# Refining a Minibinder against a Fungal Protein-Tyrosine Phosphatase

The target is a protein-tyrosine phosphatase from Mucoromycotina, possibly one domain of the full protein.

Target sequence: MPGLPPLIPPFRFAAVEDNVFRGGFPKLRNLRFIKRLHLKTLLSLTPDPLPEEIQQFCNEQDITMIHLKVDKMKEDNIPLTYTRTIVAIQTIIDPTNLPIYIHCLDGSDVIGLVVGCLRKLEMWNTSSAMGEYLR

Starting binder, the first template: SLLEEYEAEFRDILAALVSVALRLIENDDDDDDDDDEELEEELRKLFEELEEFRAFMKEKYEEVKDDDDEESRQYRRLYAQLQRLYELFRKNR

The structures and the binding outcomes described here were both computed, not measured.

## Step 1: R93Q

Summed up in a word, R93Q was predicted to be neutral. Arg93 sits in the loop at the binder's C-terminal end, and neither the arginine nor the glutamine that replaced it held a steady contact with the target. Losing a positive charge probably mattered little where the side chain had no fixed partner. The template stayed as it was.

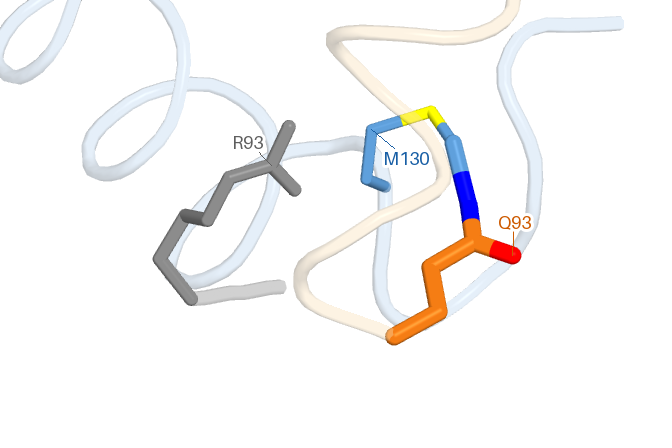
R93Q, with the old side chain in gray, the new one in orange and the target's Met130 in blue. Only one of the repeated predictions is pictured each time, with dashes for its possible hydrogen bonds; the discussion ignores those that don't recur across predictions.

## Step 2: A15M/L22A

Grafting A15M/L22A onto the template was predicted to loosen its grip on the target severely. Both positions lie on helix 1. Met15 still rested on the target's Ile86, as Ala15 had. Leu22 had filled a pocket lined by the target's Tyr82, Thr85, Leu113 and Cys117, whereas Ala22 reached only Tyr82. The lost greasy bulk at position 22 is a likely cause, but the pair was not separated. Neither mutation was kept.

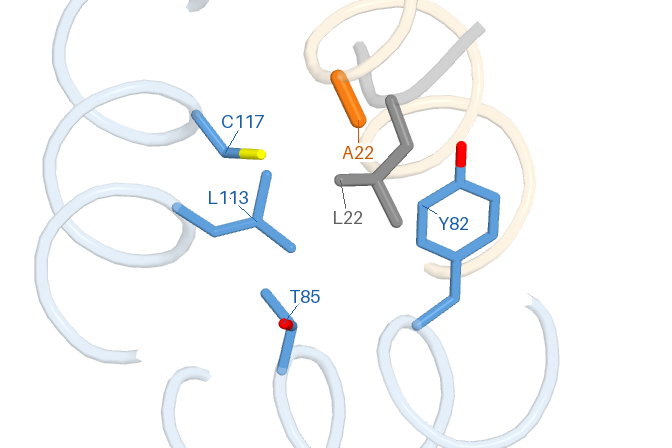
L22A, drawn with the target's Tyr82, Thr85, Leu113 and Cys117.

## Step 3: L17A

The predicted outcome of L17A was a gain in binding to the target. On helix 1, Leu17 had lain against the target's Leu121, and Ala17 scarcely reached it. Elsewhere, the binder's Arg84 formed a salt bridge with the target's Glu17, which may have repaid the lost contact, though the contacts alone do not prove it. L17A was carried into the template.

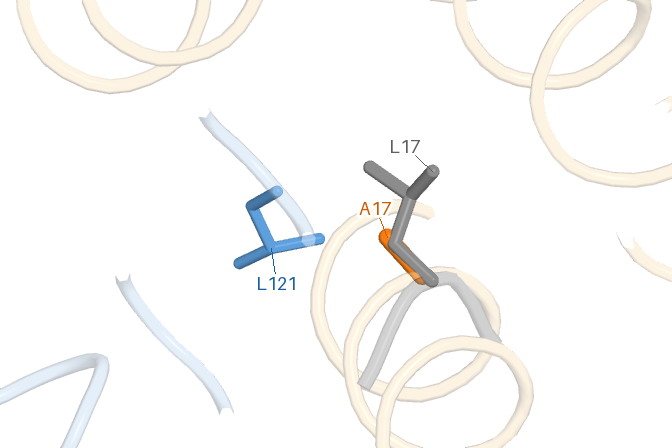
L17A, drawn with the target's Leu121.

## Step 4: Q81V/R84Y

The computed verdict on Q81V/R84Y was severely reduced binding. Both residues belong to helix 3. Gln81 had rested against the target's Asp94; Val81 touched Asp94 and Ile93. Tyr84 gave up Arg84's salt bridge with the target's Glu17 but spread over Ile93, Pro95 and Leu98. One plausible reason is that valine, unlike glutamine, offers no polar group beside the charged Asp94. The pair alone could not say which mutation did the harm, and the template kept Gln81 and Arg84.

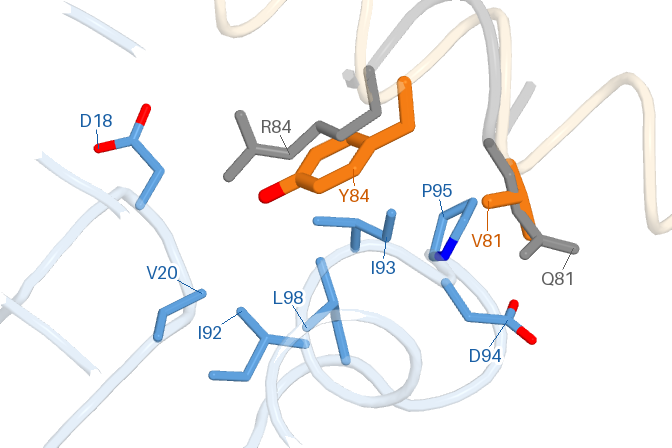
Q81V and R84Y, drawn with the target's Asp18, Val20, Ile92, Ile93, Asp94, Pro95 and Leu98.

## Step 5: R23V/R77L

It was through R23V/R77L that the binder was next modified, and its predicted affinity for the target fell sharply. On helix 1, position 23 only grazed the target's Tyr82 before and after. On helix 3, Arg77 had made a salt bridge with the target's Asp94 and a hydrogen bond to Thr96; Leu77 kept just a faint touch on Thr96. Leucine cannot pair with an acidic residue, so R77L is the likelier culprit, though it was not tested alone. Both arginines stayed in the template.

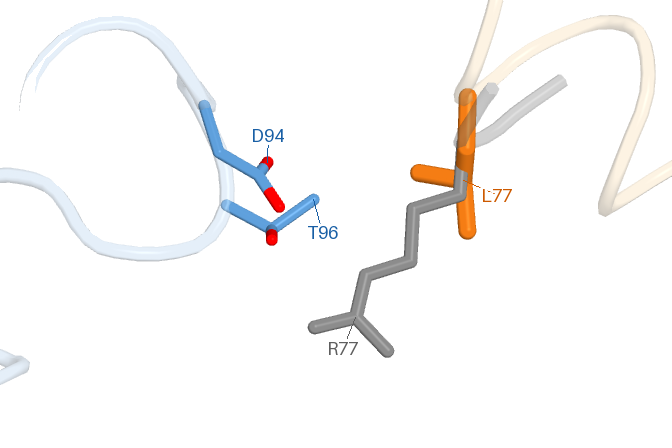
R77L, drawn with the target's Asp94 and Thr96.

## Step 6: R84Y/F89M

Computed against the template, R84Y/F89M came out positive for binding. Both positions are on helix 3. Tyr84 lost Arg84's salt bridge with the target's Glu17 but still lay on Ile93. Phe89 had sat against the target's Trp124; Met89 moved onto Leu121, and its backbone hydrogen-bonded to Trp124. Nonpolar contact may suit this surface better than the charge did, but the two contributions cannot be divided. Both mutations entered the template.

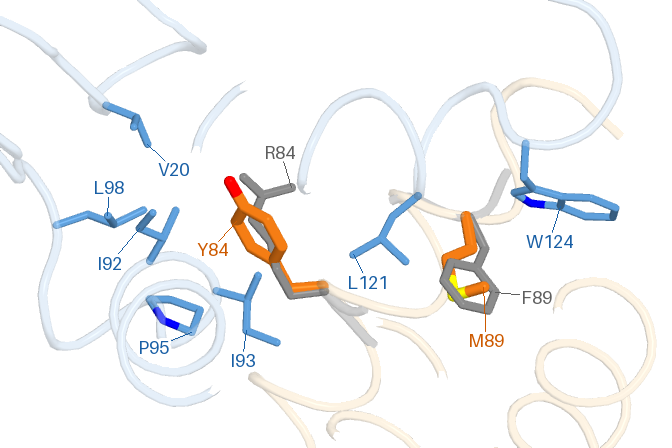
R84Y and F89M, drawn with the target's Val20, Ile92, Ile93, Pro95, Leu98, Leu121 and Trp124.

## Step 7: S19I/D28Y

In a word, S19I/D28Y was predicted to be better. Ser19, on helix 1, had touched only the target's Tyr82; Ile19 covered Ile86 as well. Asp28, in the loop after that helix, exchanged its salt bridge with the target's Lys120 for tyrosine contacts with Thr126, Ser127 and Met130. Broader nonpolar and aromatic contact probably outweighed the lost ion pair, although neither mutation was isolated. Both were carried forward.

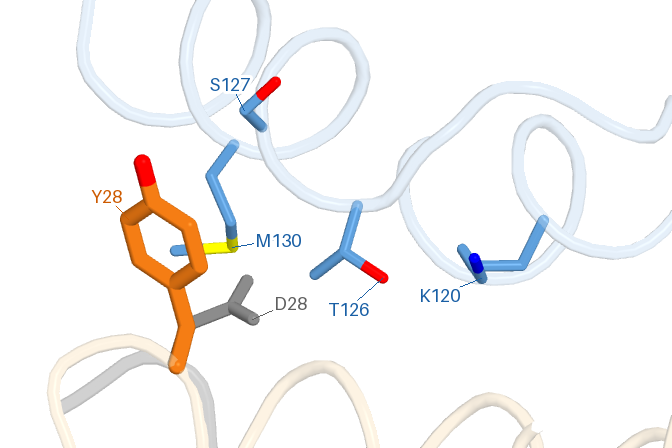
D28Y, drawn with the target's Lys120, Thr126, Ser127 and Met130.

## Step 8: R23K/R93Q

Grafting R23K/R93Q onto the template was predicted to leave its grip on the target unchanged. Lys23 skimmed the target's Tyr82 just as Arg23 had, and keeps the positive charge. At position 93, where arginine now lay on the target's Met123, glutamine did the same. With the contacts preserved, a flat result is unsurprising. The template was not altered.

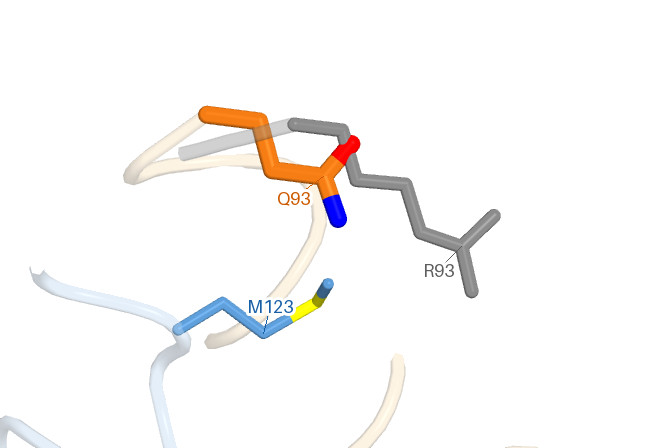
R93Q in the later template, drawn with the target's Met123.

## Step 9: E38A

The predicted outcome of E38A was no real change in binding to the target. Glu38 lies on helix 2 without a steady target contact, and Ala38 had none either. A charge that meets no partner probably contributes little, so removing it cost nothing visible. The template kept Glu38.

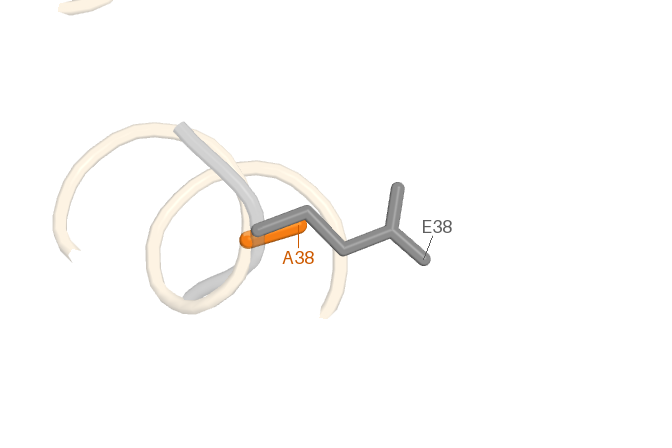
E38A, where no target residue is close enough to be drawn.

## Step 10: R23E

The computed verdict on R23E was unchanged binding. This mutation reversed the charge at position 23, yet Glu23, like Arg23, only brushed the target's Tyr82. Two neighboring contacts did disappear: Ile25 with the target's Leu113, and the hydrogen bond from Glu26 to Tyr82. Position 23 probably sits too far out for its charge to matter much. Arg23 remained in the template.

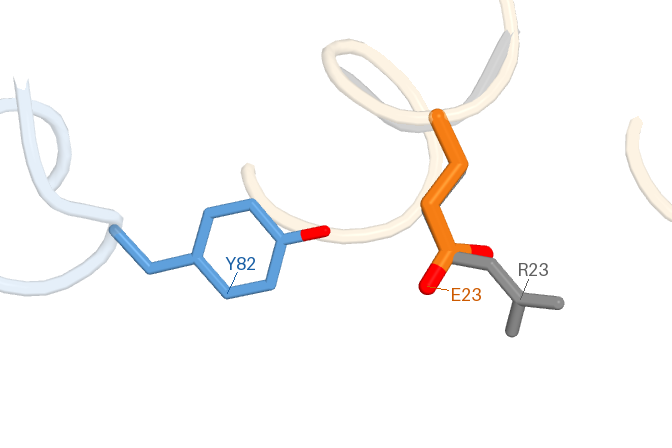
R23E, drawn with the target's Tyr82.

## Step 11: R93L

It was through R93L that the binder was modified this time, and its predicted affinity for the target held steady. Leu93 lay on the target's Met123, as Arg93 had. Small shifts elsewhere went both ways: Gln81 gained a hydrogen bond to the target's Gln90, while Glu40 lost one to Thr126. Met123 can apparently be met by a charged, polar or greasy side chain alike. Arg93 was retained.

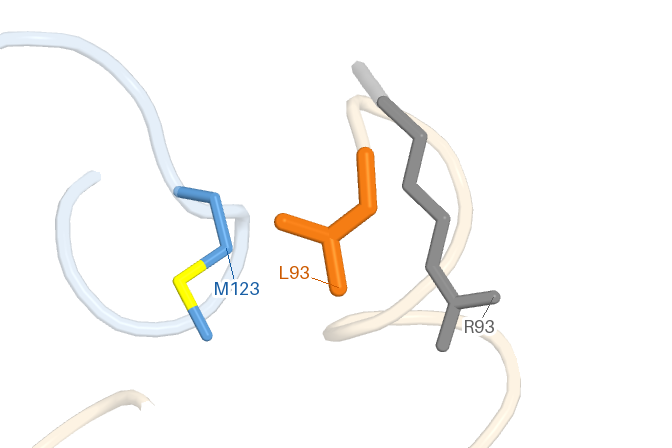
R93L, drawn with the target's Met123.

## Step 12: Q81V

Computed against the template, Q81V came out strongly negative for binding. Here the helix 3 mutation stood alone. Gln81 had rested against the target's Asp94, but for the valine variant the prediction settled on no trustworthy placement, so its contacts cannot be read. The result fits the earlier inference that a polar side chain is needed beside this acidic residue. Gln81 stayed.

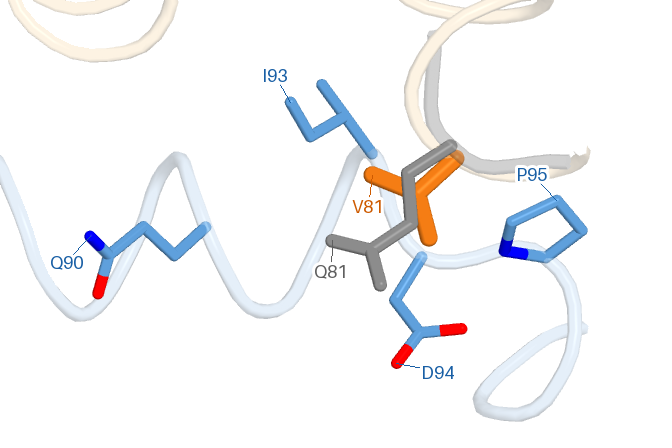
Q81V, with the variant laid onto the earlier design's pose and the target's Gln90, Ile93, Asp94 and Pro95 drawn.

## Step 13: A15M/L88F

In a word, A15M/L88F was predicted to be much worse. Met15 on helix 1 met the target's Ile86, as alanine had. On helix 3, Phe88 kept Leu88's contacts with the target's Glu17 and Glu122 and added Leu118. More contact did not mean better binding; the extra bulk may have strained the fit, though which mutation was to blame is unknown. The template kept Ala15 and Leu88.

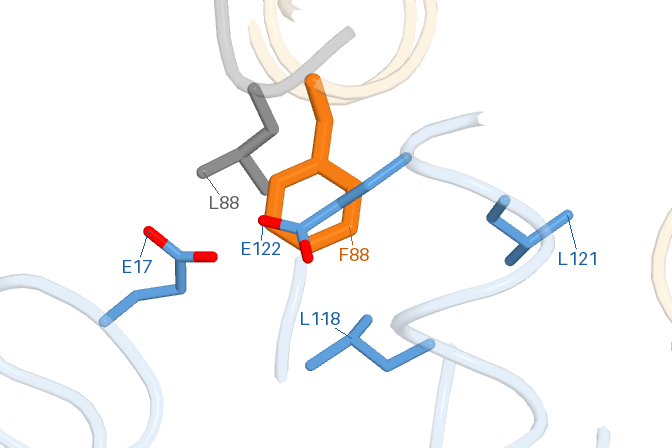
L88F, drawn with the target's Glu17, Leu118, Leu121 and Glu122.

## Step 14: A17L/E26D

Grafting A17L/E26D onto the template was predicted to leave its grip on the target unchanged. Leu17 regained full contact with the target's Leu121, while Asp26, one carbon shorter than glutamate, lost the hydrogen bond to Tyr82. The two effects may have cancelled, but the pair cannot show it. Ala17 and Glu26 stayed.

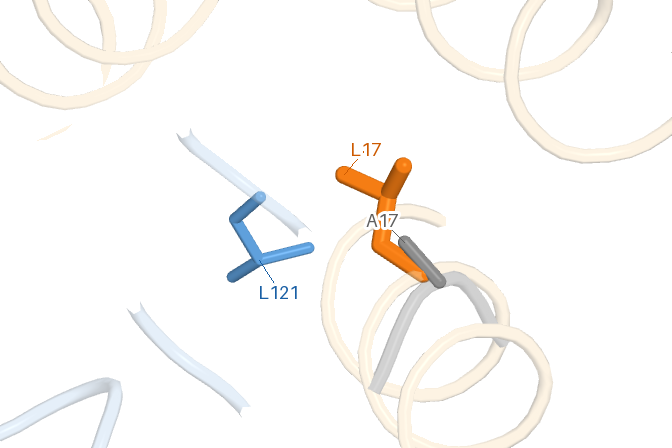
A17L, drawn with the target's Leu121.

## Step 15: I19L/L43N

The predicted outcome of I19L/L43N was a large loss of binding to the target. On helix 1, Leu19 touched the same target residues as Ile19, Tyr82 and Ile86. On helix 2, Leu43 had only grazed Lys120, and Asn43 turned up against Trp124. A polar side chain against that large aromatic ring may be a poor match, but the contacts do not explain so large a drop. Neither mutation was adopted.

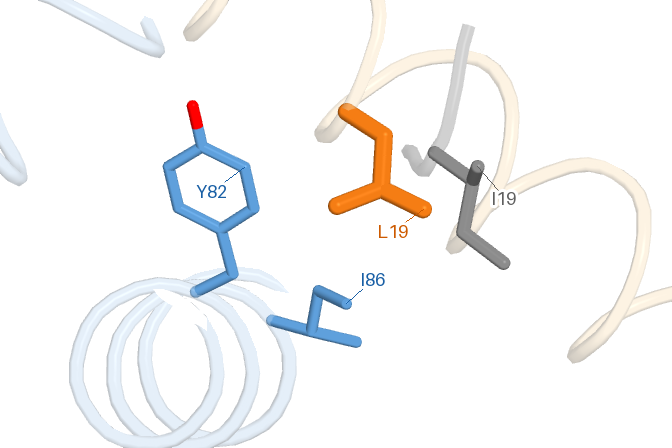
I19L, drawn with the target's Tyr82 and Ile86.

## Step 16: L22D/N92K

The computed verdict on L22D/N92K was strongly reduced binding. Asp22 hydrogen-bonded to the target's Tyr82 but lost Leu22's contacts with Thr85 and Leu113. At the end of helix 3, Asn92 had used its side chain to hydrogen-bond to the backbone of the target's Glu122 and to Trp124; Lys92 held no steady contact. A charge in a mostly greasy pocket is probably costly, though both changes could have contributed. Leu22 and Asn92 were kept.

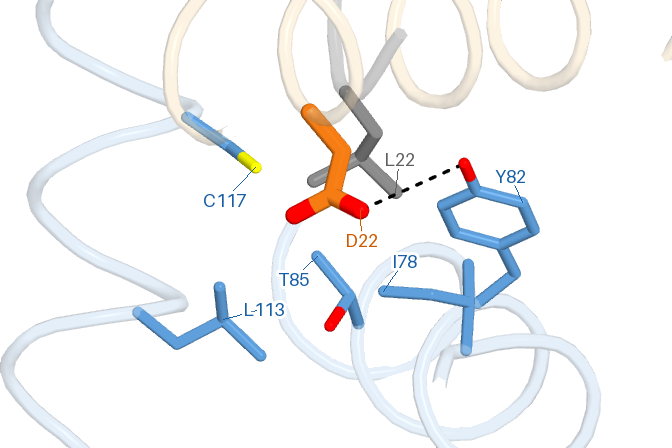
L22D, drawn with the target's Ile78, Tyr82, Thr85, Leu113 and Cys117.

## Step 17: I19V/L88F

It was through I19V/L88F that the binder was modified, and its predicted affinity for the target fell. Val19, a carbon smaller than isoleucine, kept the target's Tyr82 but lost Ile86. Phe88 again touched Glu17, Leu118 and Glu122, while the neighboring Asn92 lost its contacts with Trp124. The lost reach at position 19 may have hurt, but the pair leaves the cause open. The template was unchanged.

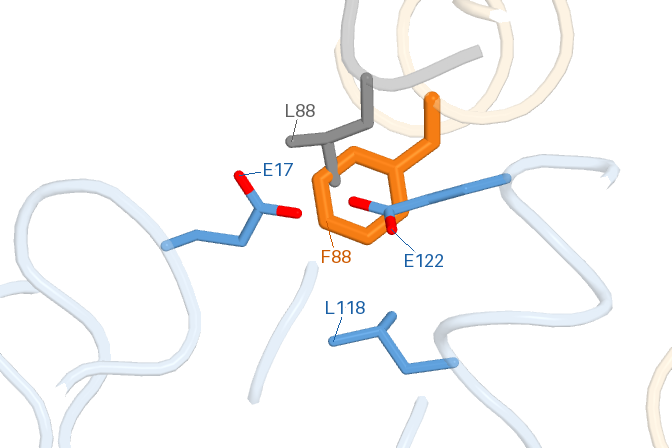
L88F in its pairing with I19V, drawn with the target's Glu17, Leu118 and Glu122.

## Step 18: A17Q/L22D

Computed against the template, A17Q/L22D came out negative for binding. Gln17 lay more fully on the target's Leu121 than Ala17 had. Asp22 kept only Tyr82 from Leu22's four partners, and Glu26 lost its hydrogen bond to that same tyrosine. Once more, a charged side chain probably suits this pocket badly, though A17Q was not ruled out as a contributor. Both positions kept their template residues.

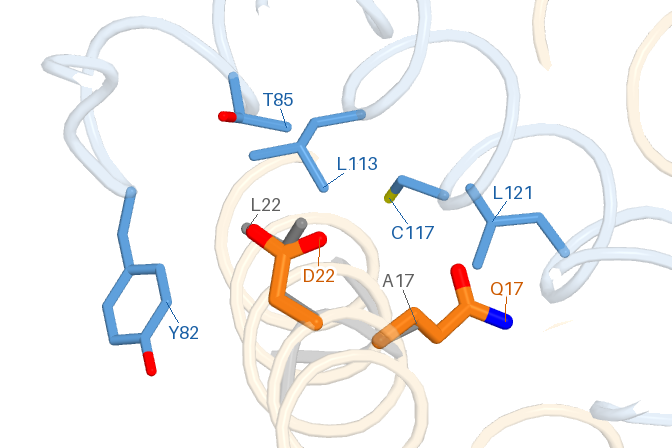
A17Q and L22D, drawn with the target's Tyr82, Thr85, Leu113, Cys117 and Leu121.

## Step 19: L14H/L85Q

In a word, L14H/L85Q was predicted to be worse. On helix 1, His14 kept Leu14's contacts with the target's Ile89, Gln90 and Ile93 and added a hydrogen bond to Gln90. On helix 3, Leu85 had only grazed Ile93 and Leu121; the side chain of Gln85 hydrogen-bonded to Leu121's backbone. The new hydrogen bonds may not have repaid the cost of placing polar groups among greasy neighbors. Both leucines stayed.

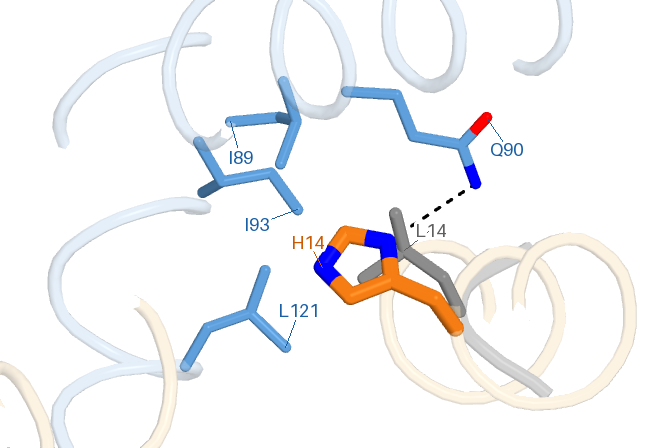
L14H, drawn with the target's Ile89, Gln90, Ile93 and Leu121.

## The Final Design

The best design was the template built from L17A, R84Y/F89M and S19I/D28Y. It was predicted to bind far better than the starting binder.

Final sequence: SLLEEYEAEFRDILAAAVIVALRLIENYDDDDDDDDEELEEELRKLFEELEEFRAFMKEKYEEVKDDDDEESRQYRRLYAQLQYLYELMRKNR

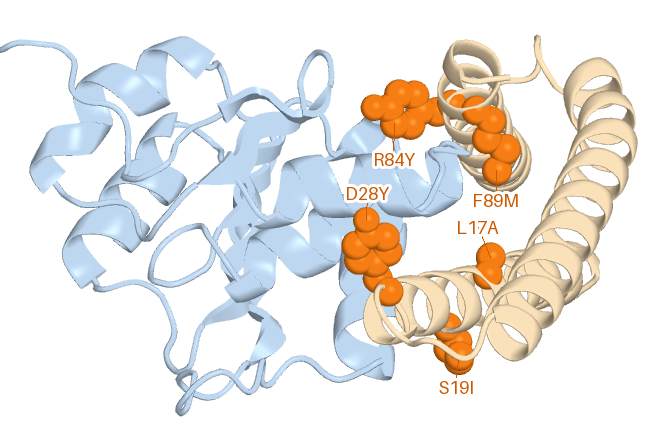
The whole final complex, with the target in pale blue, the binder in pale orange and the side chains that differ from the start as orange spheres.

## What This Target Wants from a Binder

The predictions favor a greasy face on helix 1. Leu22 belongs in the pocket formed by the target's Tyr82, Thr85, Leu113 and Cys117; alanine and aspartate there appeared only in losing pairs. Leu14 and Ile19 extend that face, and their replacements also lost, always in company. Ala15 is best left small, since methionine featured in two sharp losses. Alanine served well at position 17, but leucine, tested alongside E26D, was no worse.

Helix 3 needs more polarity. Gln81 beside the target's Asp94 is the clearest requirement, because valine failed there alone. Arg77 should keep its positive charge for Asp94, and Asn92 its hydrogen bonds near Trp124, though both lessons come from paired mutations. Tyr84 and Met89 improved the design together, as did Ile19 and Tyr28, so individual credit remains open. Leu88 is better not enlarged to phenylalanine, again with the doubt that pairs bring.

Positions 38 and 93 tolerated every change tried, and position 23 accepted either charge; they offer freedom rather than affinity. What to avoid is charge in the helix 1 pocket, greasy replacements beside Asp94, and the assumption that an added contact or hydrogen bond must improve binding.